# Fitting a minibinder to an AraC family ligand-binding domain

How can a small protein cover oily side chains while also accommodating the charged and polar groups around them? Burying nonpolar surface is generally favorable, but taking water away from a charge is costly unless a partner replaces it. The target here, an AraC family ligand binding domain-containing protein, poses this problem at a site where tryptophan, leucine and valine lie among arginine, histidine and glutamine.

Target sequence: MEHRALGWEQIGDCGSMRVVGLRLTAGQRVPEHRNAVPVAMIVTEGLLHYGEGSHEGLASPGELVLINPGERHTYWAEEETAAYLIFAGLPGVRSRPWTLRRR

Starting binder, 80 residues long: MSLNERLFEKLEEYIKENAKELGIEKPEEIYIMFALEEGDKIIIVFFVEDEDGNQFYVTFIYDKKTKKLTMTKERIRRRR

All structures and binding effects described here are computed estimates, and none has been tested at the bench. Each candidate makes one or more swaps in the parent sequence, the best design up to that point, and replaces it only by coming out ahead.

## 1. E5K, F8I and E29L

With E5K, F8I and E29L, the modelled interaction gets much weaker. In the parent's first helix, Glu5 forms a salt bridge with target Arg72 and Phe8 rests against target His33, while Glu29 in the first strand meets target Pro91. The candidate has no reliable placement on the target. Charge repulsion and the loss of an aromatic ring are plausible costs, but the swaps cannot be judged separately.

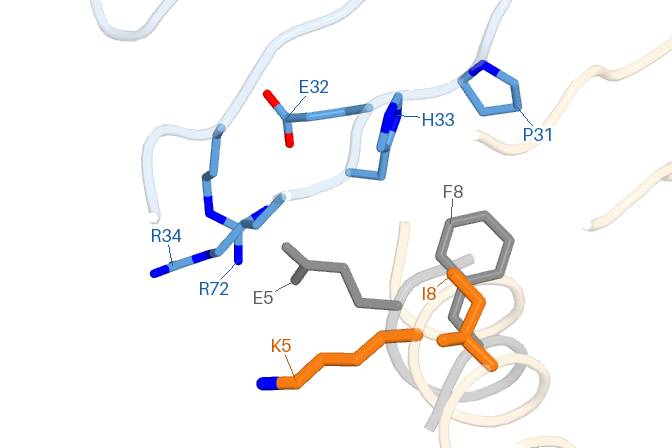
E5K and F8I near target Glu32, His33 and Arg72, with old side chains in gray, new ones in orange and target residues in blue. Here and below, any dashes link polar atoms that lie close in one sampled model; some don't hold up in repeat predictions, and the text doesn't count them.

## 2. E29V, M33A and R79I

E29V, M33A and R79I leave the prediction about level, so the parent stays. Binder Met33, in the first strand, lies against target Phe87 and makes a backbone hydrogen bond with target Asn35, whereas alanine only grazes the surface. Binder Val29 gives up target Pro91, and loop residue Ile79 has no lasting partner. The binder shifts and gains other contacts, including a salt bridge from its Glu9 to target Arg34, which may offset the losses.

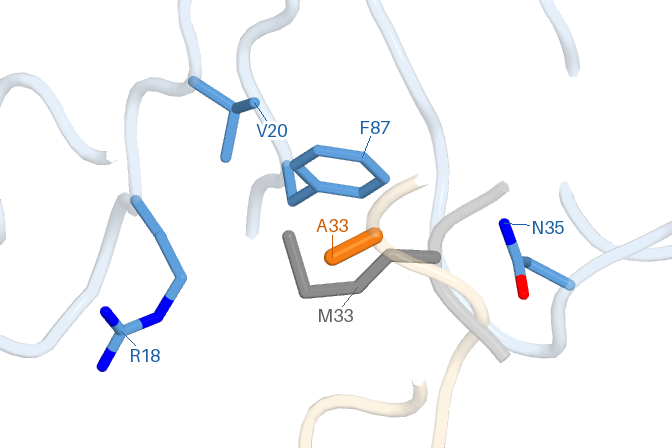
M33A beside target Val20, Asn35 and Phe87.

## 3. N4A, L36R and F47E

The candidate carrying N4A, L36R and F47E comes out far behind in the prediction. The parent's Asn4 only brushes target Pro31, but its strand residues Leu36 and Phe47 lean on target Leu22 and Arg18, respectively. No dependable complex emerges after the swaps, perhaps because two nonpolar packing groups have become charged.

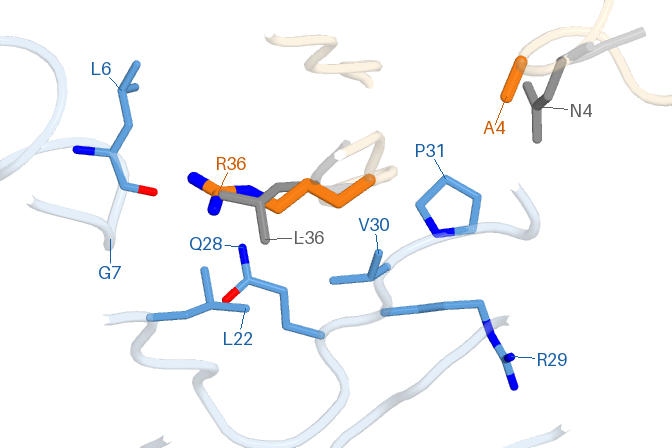
L36R and N4A, with the candidate overlaid on the parent's pose, near target Leu22, Gln28 and Pro31.

## 4. E49Q

E49Q leaves the modelled interaction essentially unchanged and is not kept. Neither the acid nor the neutral amide at this second-strand position makes a steady contact with the target, which probably explains the indifference.

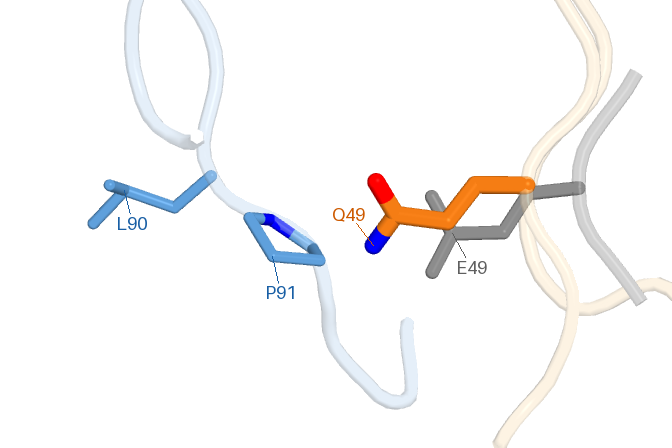
E49Q shown with target Leu90 and Pro91.

## 5. F34L, L36Y and Q55E

Combining F34L, L36Y and Q55E makes the modelled interaction far weaker. Binder Phe34 normally nestles among target Trp8, Val20, Leu22 and Leu85, and binder Leu36 adjoins that patch. Binder Gln55, in the third strand, hydrogen-bonds to target Arg18. The candidate's position is too uncertain to show which change does the damage.

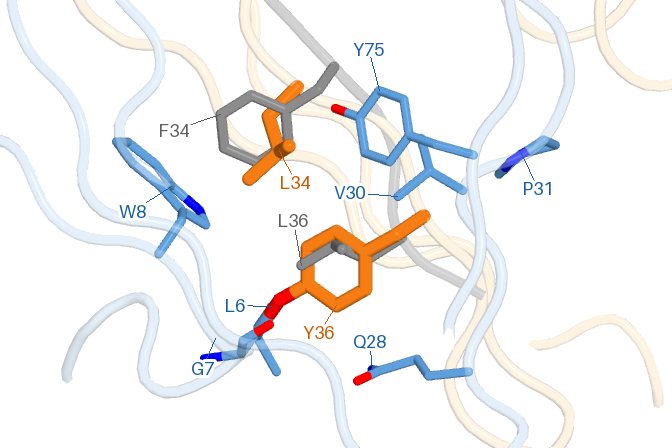
F34L and L36Y near target Trp8, Gln28, Val30 and Tyr75.

## 6. F34L

On its own, F34L comes out behind in the prediction. Of the phenylalanine's partners, leucine keeps only target Trp8. The binder also shifts, separating its Leu36 from target Leu22 and breaking the backbone hydrogen bond between its Met33 and target Asn35. Hydrophobicity alone seems insufficient here, and the larger, flat ring probably spans the patch better.

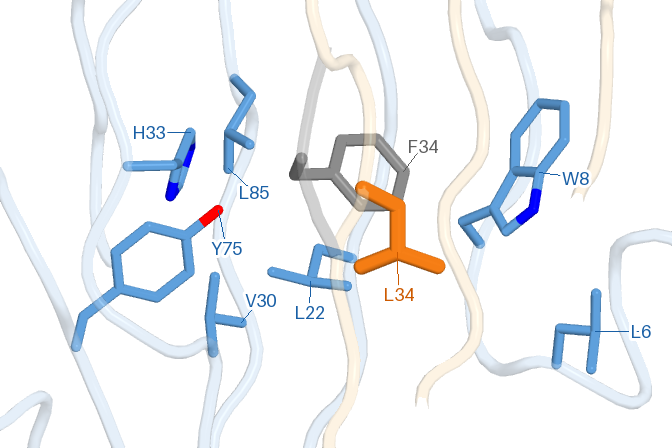
F34L among target Trp8, Leu22 and Leu85.

## 7. Y31Q

The modelled interaction weakens sharply with Y31Q. Binder Tyr31, in the first strand, covers target loop residues Ala36, Val37 and Leu90, and with glutamine there is no trustworthy bound arrangement. Glutamine can still form hydrogen bonds, so the missing ingredient is likely the ring's broad packing surface.

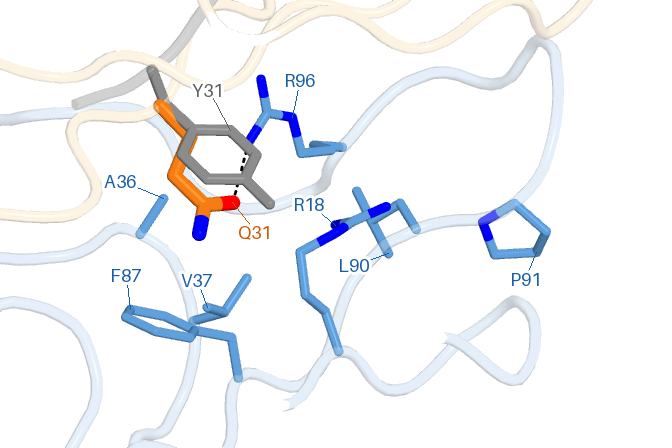
Y31Q near target Ala36, Val37 and Leu90.

## 8. E37R

E37R puts the candidate far behind in the prediction. Binder Glu37, also in the first strand, makes backbone hydrogen bonds with target Gln28 and Arg29 and touches target Pro31. Arginine could in principle preserve backbone bonds, yet no convincing complex forms. A new positive charge beside target Arg29 is one possible reason.

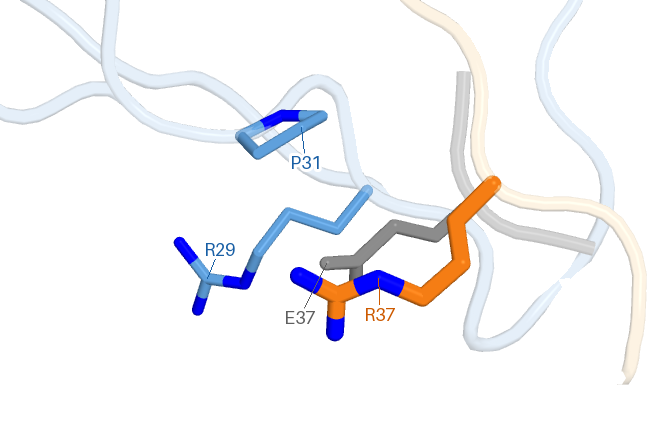
E37R beside target Arg29 and Pro31.

## 9. L36F

L36F gives a weaker modelled interaction. The parent's leucine fits against target Leu22, while the phenylalanine version cannot be placed with confidence. Both are nonpolar, which suggests a problem of size or shape. The earlier arginine and tyrosine fit that reading, although both came with other swaps.

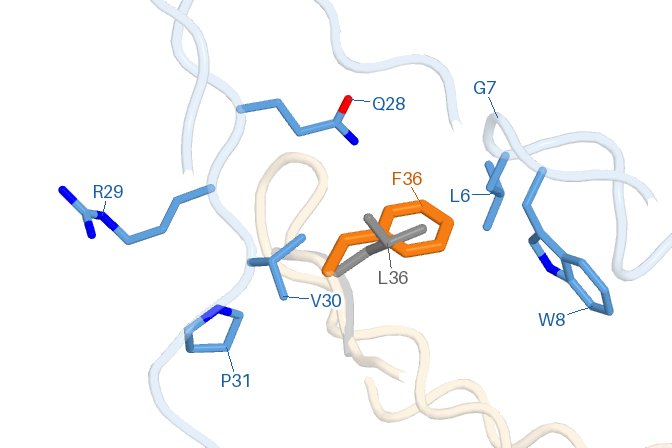
L36F near target Leu6, Trp8, Gln28 and Val30.

## 10. N4W, E5D and M33L

Together, N4W, E5D and M33L fall behind the parent in the prediction. Binder Trp4 now rests on target Pro31, binder Asp5 keeps the salt bridge to target Arg72, and binder Leu33 still engages target Asn35 and Phe87. These contacts do not explain the decline.

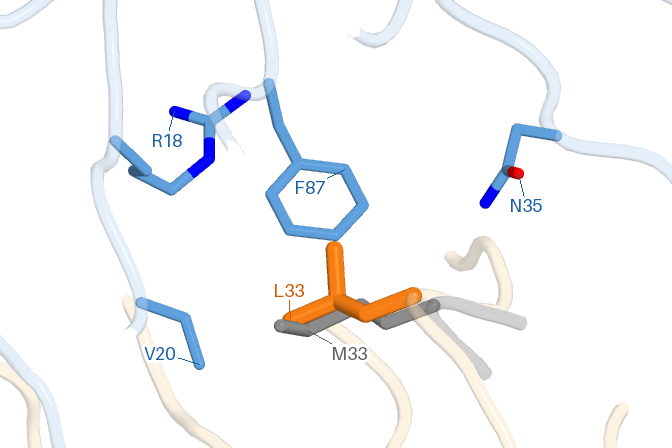
M33L beside target Val20, Asn35 and Phe87.

## 11. E5W

With E5W, the modelled interaction is about as strong as before, and the starting sequence remains the parent. Tryptophan gives up the salt bridge but spreads across target Glu32, Arg34 and Arg72, while binder Glu9 pairs with target Arg34. The original ion pair appears replaceable when other contacts compensate.

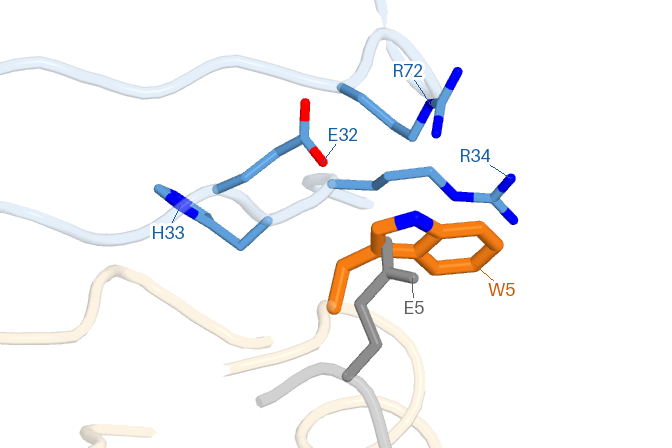
E5W near target Glu32, Arg34 and Arg72.

## 12. K41R

K41R comes out ahead in the prediction and enters the parent sequence. Lysine at this second-strand position has no regular partner, whereas arginine lightly touches target Leu6. Binder Ile61 also settles against that leucine. Since the charge is unchanged, the benefit may come from a subtle adjustment in packing.

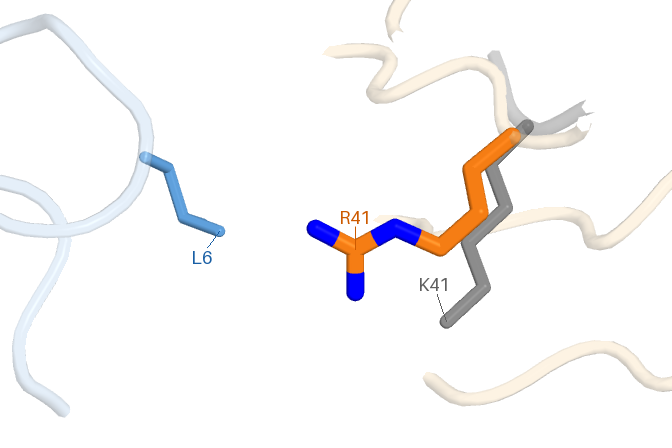
K41R beside target Leu6.

## 13. E29N

E29N ties with the new parent in the prediction and is set aside. The binder trades a glancing contact with target Val37 for equally faint ones with target Pro91 and Gly92. Its Ile61 also leaves target Leu6 at no evident cost, so that contact is a doubtful explanation for the previous gain.

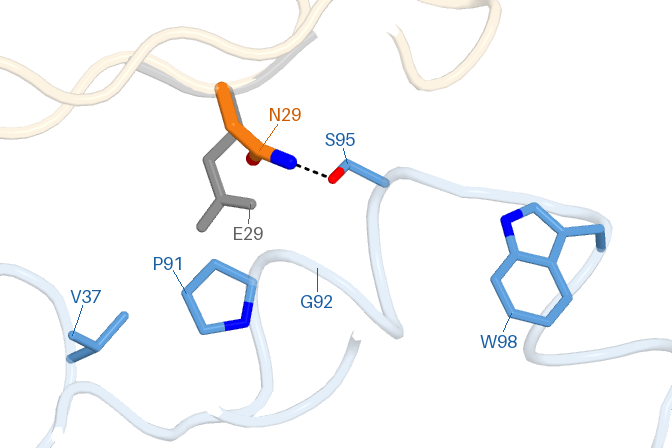
E29N near target Val37, Pro91 and Gly92.

## 14. E38D, I43E and F47L

The modelled interaction gets weaker with E38D, I43E and F47L. Binder Asp38 gains a hydrogen bond to target Gln28, and binder Glu43 bonds to target Trp8 and the backbone of target Leu6. Binder Leu47 meets target Arg18 and Leu90.

However, the binder moves, its Phe34 loses target Leu22, and its Glu37 loses the backbone bond with target Gln28. The new hydrogen bonds may not repay those losses or the cost of putting a charge in nonpolar surroundings.

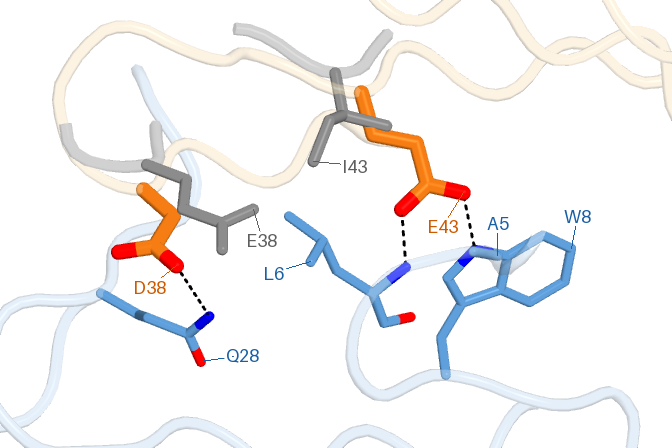
I43E and E38D near target Leu6, Trp8 and Gln28.

## 15. E74K

E74K trails the parent in the prediction. In the binder's fourth strand, Glu74 hydrogen-bonds to target His3, whereas lysine merely skims target Glu2. Contacts appear elsewhere, including one between binder Ile42 and target Pro31, but they seemingly fail to make up for the lost hydrogen-bond acceptor.

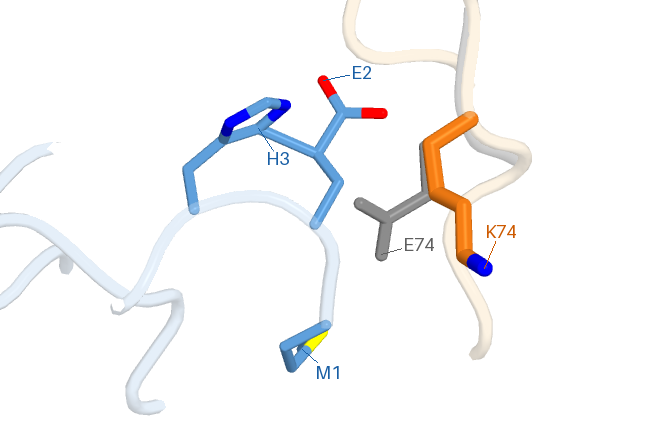
E74K beside target Met1, Glu2 and His3.

## 16. E29N, A35P and E49Q

With E29N, A35P and E49Q, the modelled interaction gets stronger, and all three join K41R in the parent sequence. Binder Ala35 touches only target Pro31, while proline also reaches target Val30 and His33. Binder Asn29 lies against target Pro91, and binder Gln49 remains unpartnered.

Proline adds nonpolar surface and restricts the backbone, which may suit this target loop. The other swaps were each neutral alone, but A35P is never tested separately, so the gain belongs to the combination.

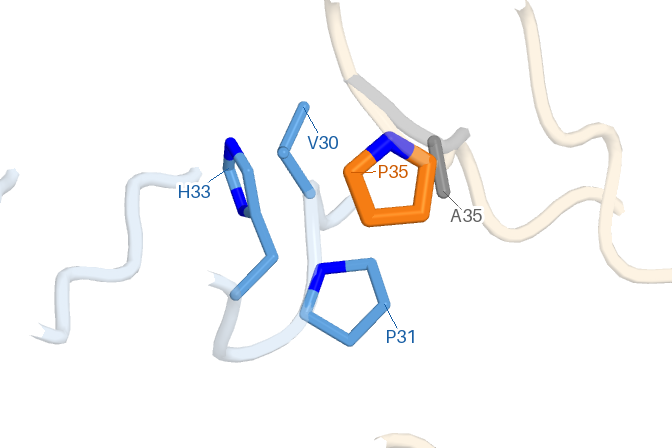
A35P beside target Val30, Pro31 and His33.

## 17. E13K, T72F and I76S

E13K, T72F and I76S come out ahead in the prediction and are all kept. In the binder's fourth strand, Thr72 hardly reaches target Met1, whereas Phe72 sits against target Leu6. In the loop that follows, Ser76 turns a faint contact with target Gln10 into a hydrogen bond, and neighboring binder Arg77 adds a backbone bond to the same residue. Binder helix position 13 has no steady target contact in either form.

Matching a ring to a leucine and a hydroxyl to an amide makes chemical sense, though each swap's share is unknown.

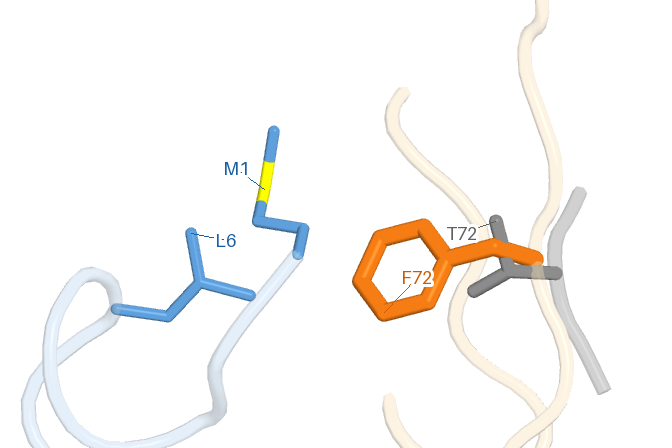
T72F near target Met1 and Leu6.

## The resulting design

The best design overall is candidate 17, carrying E13K, E29N, A35P, K41R, E49Q, T72F and I76S. Its modelled interaction is much stronger than that of the starting binder, and its interface is predicted with confidence.

Final sequence: MSLNERLFEKLEKYIKENAKELGIEKPENIYIMFPLEEGDRIIIVFFVQDEDGNQFYVTFIYDKKTKKLTMFKERSRRRR

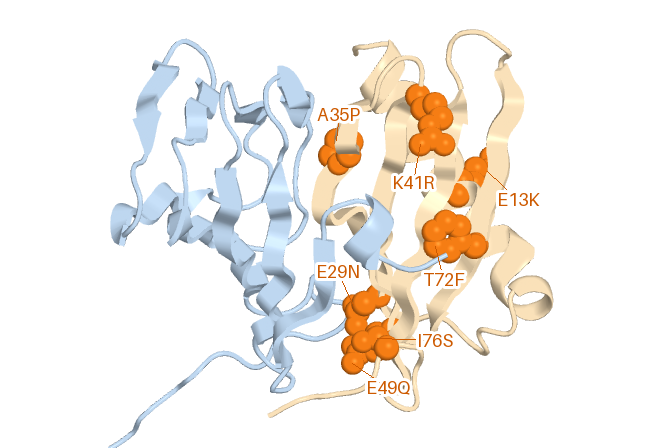
The whole final complex, with the target in pale blue, the binder in pale orange and side chains that differ from the start as orange spheres.

## What this target wants from a binder

The predictions favor an interface built around the binder's first strand. They prefer aromatic rings at binder positions 31 and 34, with tyrosine against target Ala36 and Val37 and phenylalanine among target Trp8, Leu22 and Leu85. They also favor retaining binder Leu36 beside target Leu22 and binder Glu37 along target Gln28 and Arg29. Binder Pro35, facing target Val30, Pro31 and His33, is favored as part of a combination.

Around this core, the preferred models keep binder Ile43, Val45, Phe47 and Tyr57 over target Leu6, Trp8 and Arg18. They favor arginine over lysine at binder position 41, and glutamate at 74 as a partner for target His3. Nonpolar Phe72 and small, polar Ser76 extend the binder's contacts, again with support only as part of a group. Binder positions 29 and 49 appear tolerant, and position 5 accepts tryptophan.

The predictions argue against removing the binder's rings at 31 or 34, enlarging its Leu36, or reversing its charges at 37 or 74. Less directly, the combined swaps warn against putting charges at its packing positions 36, 43 and 47, even where new hydrogen bonds result.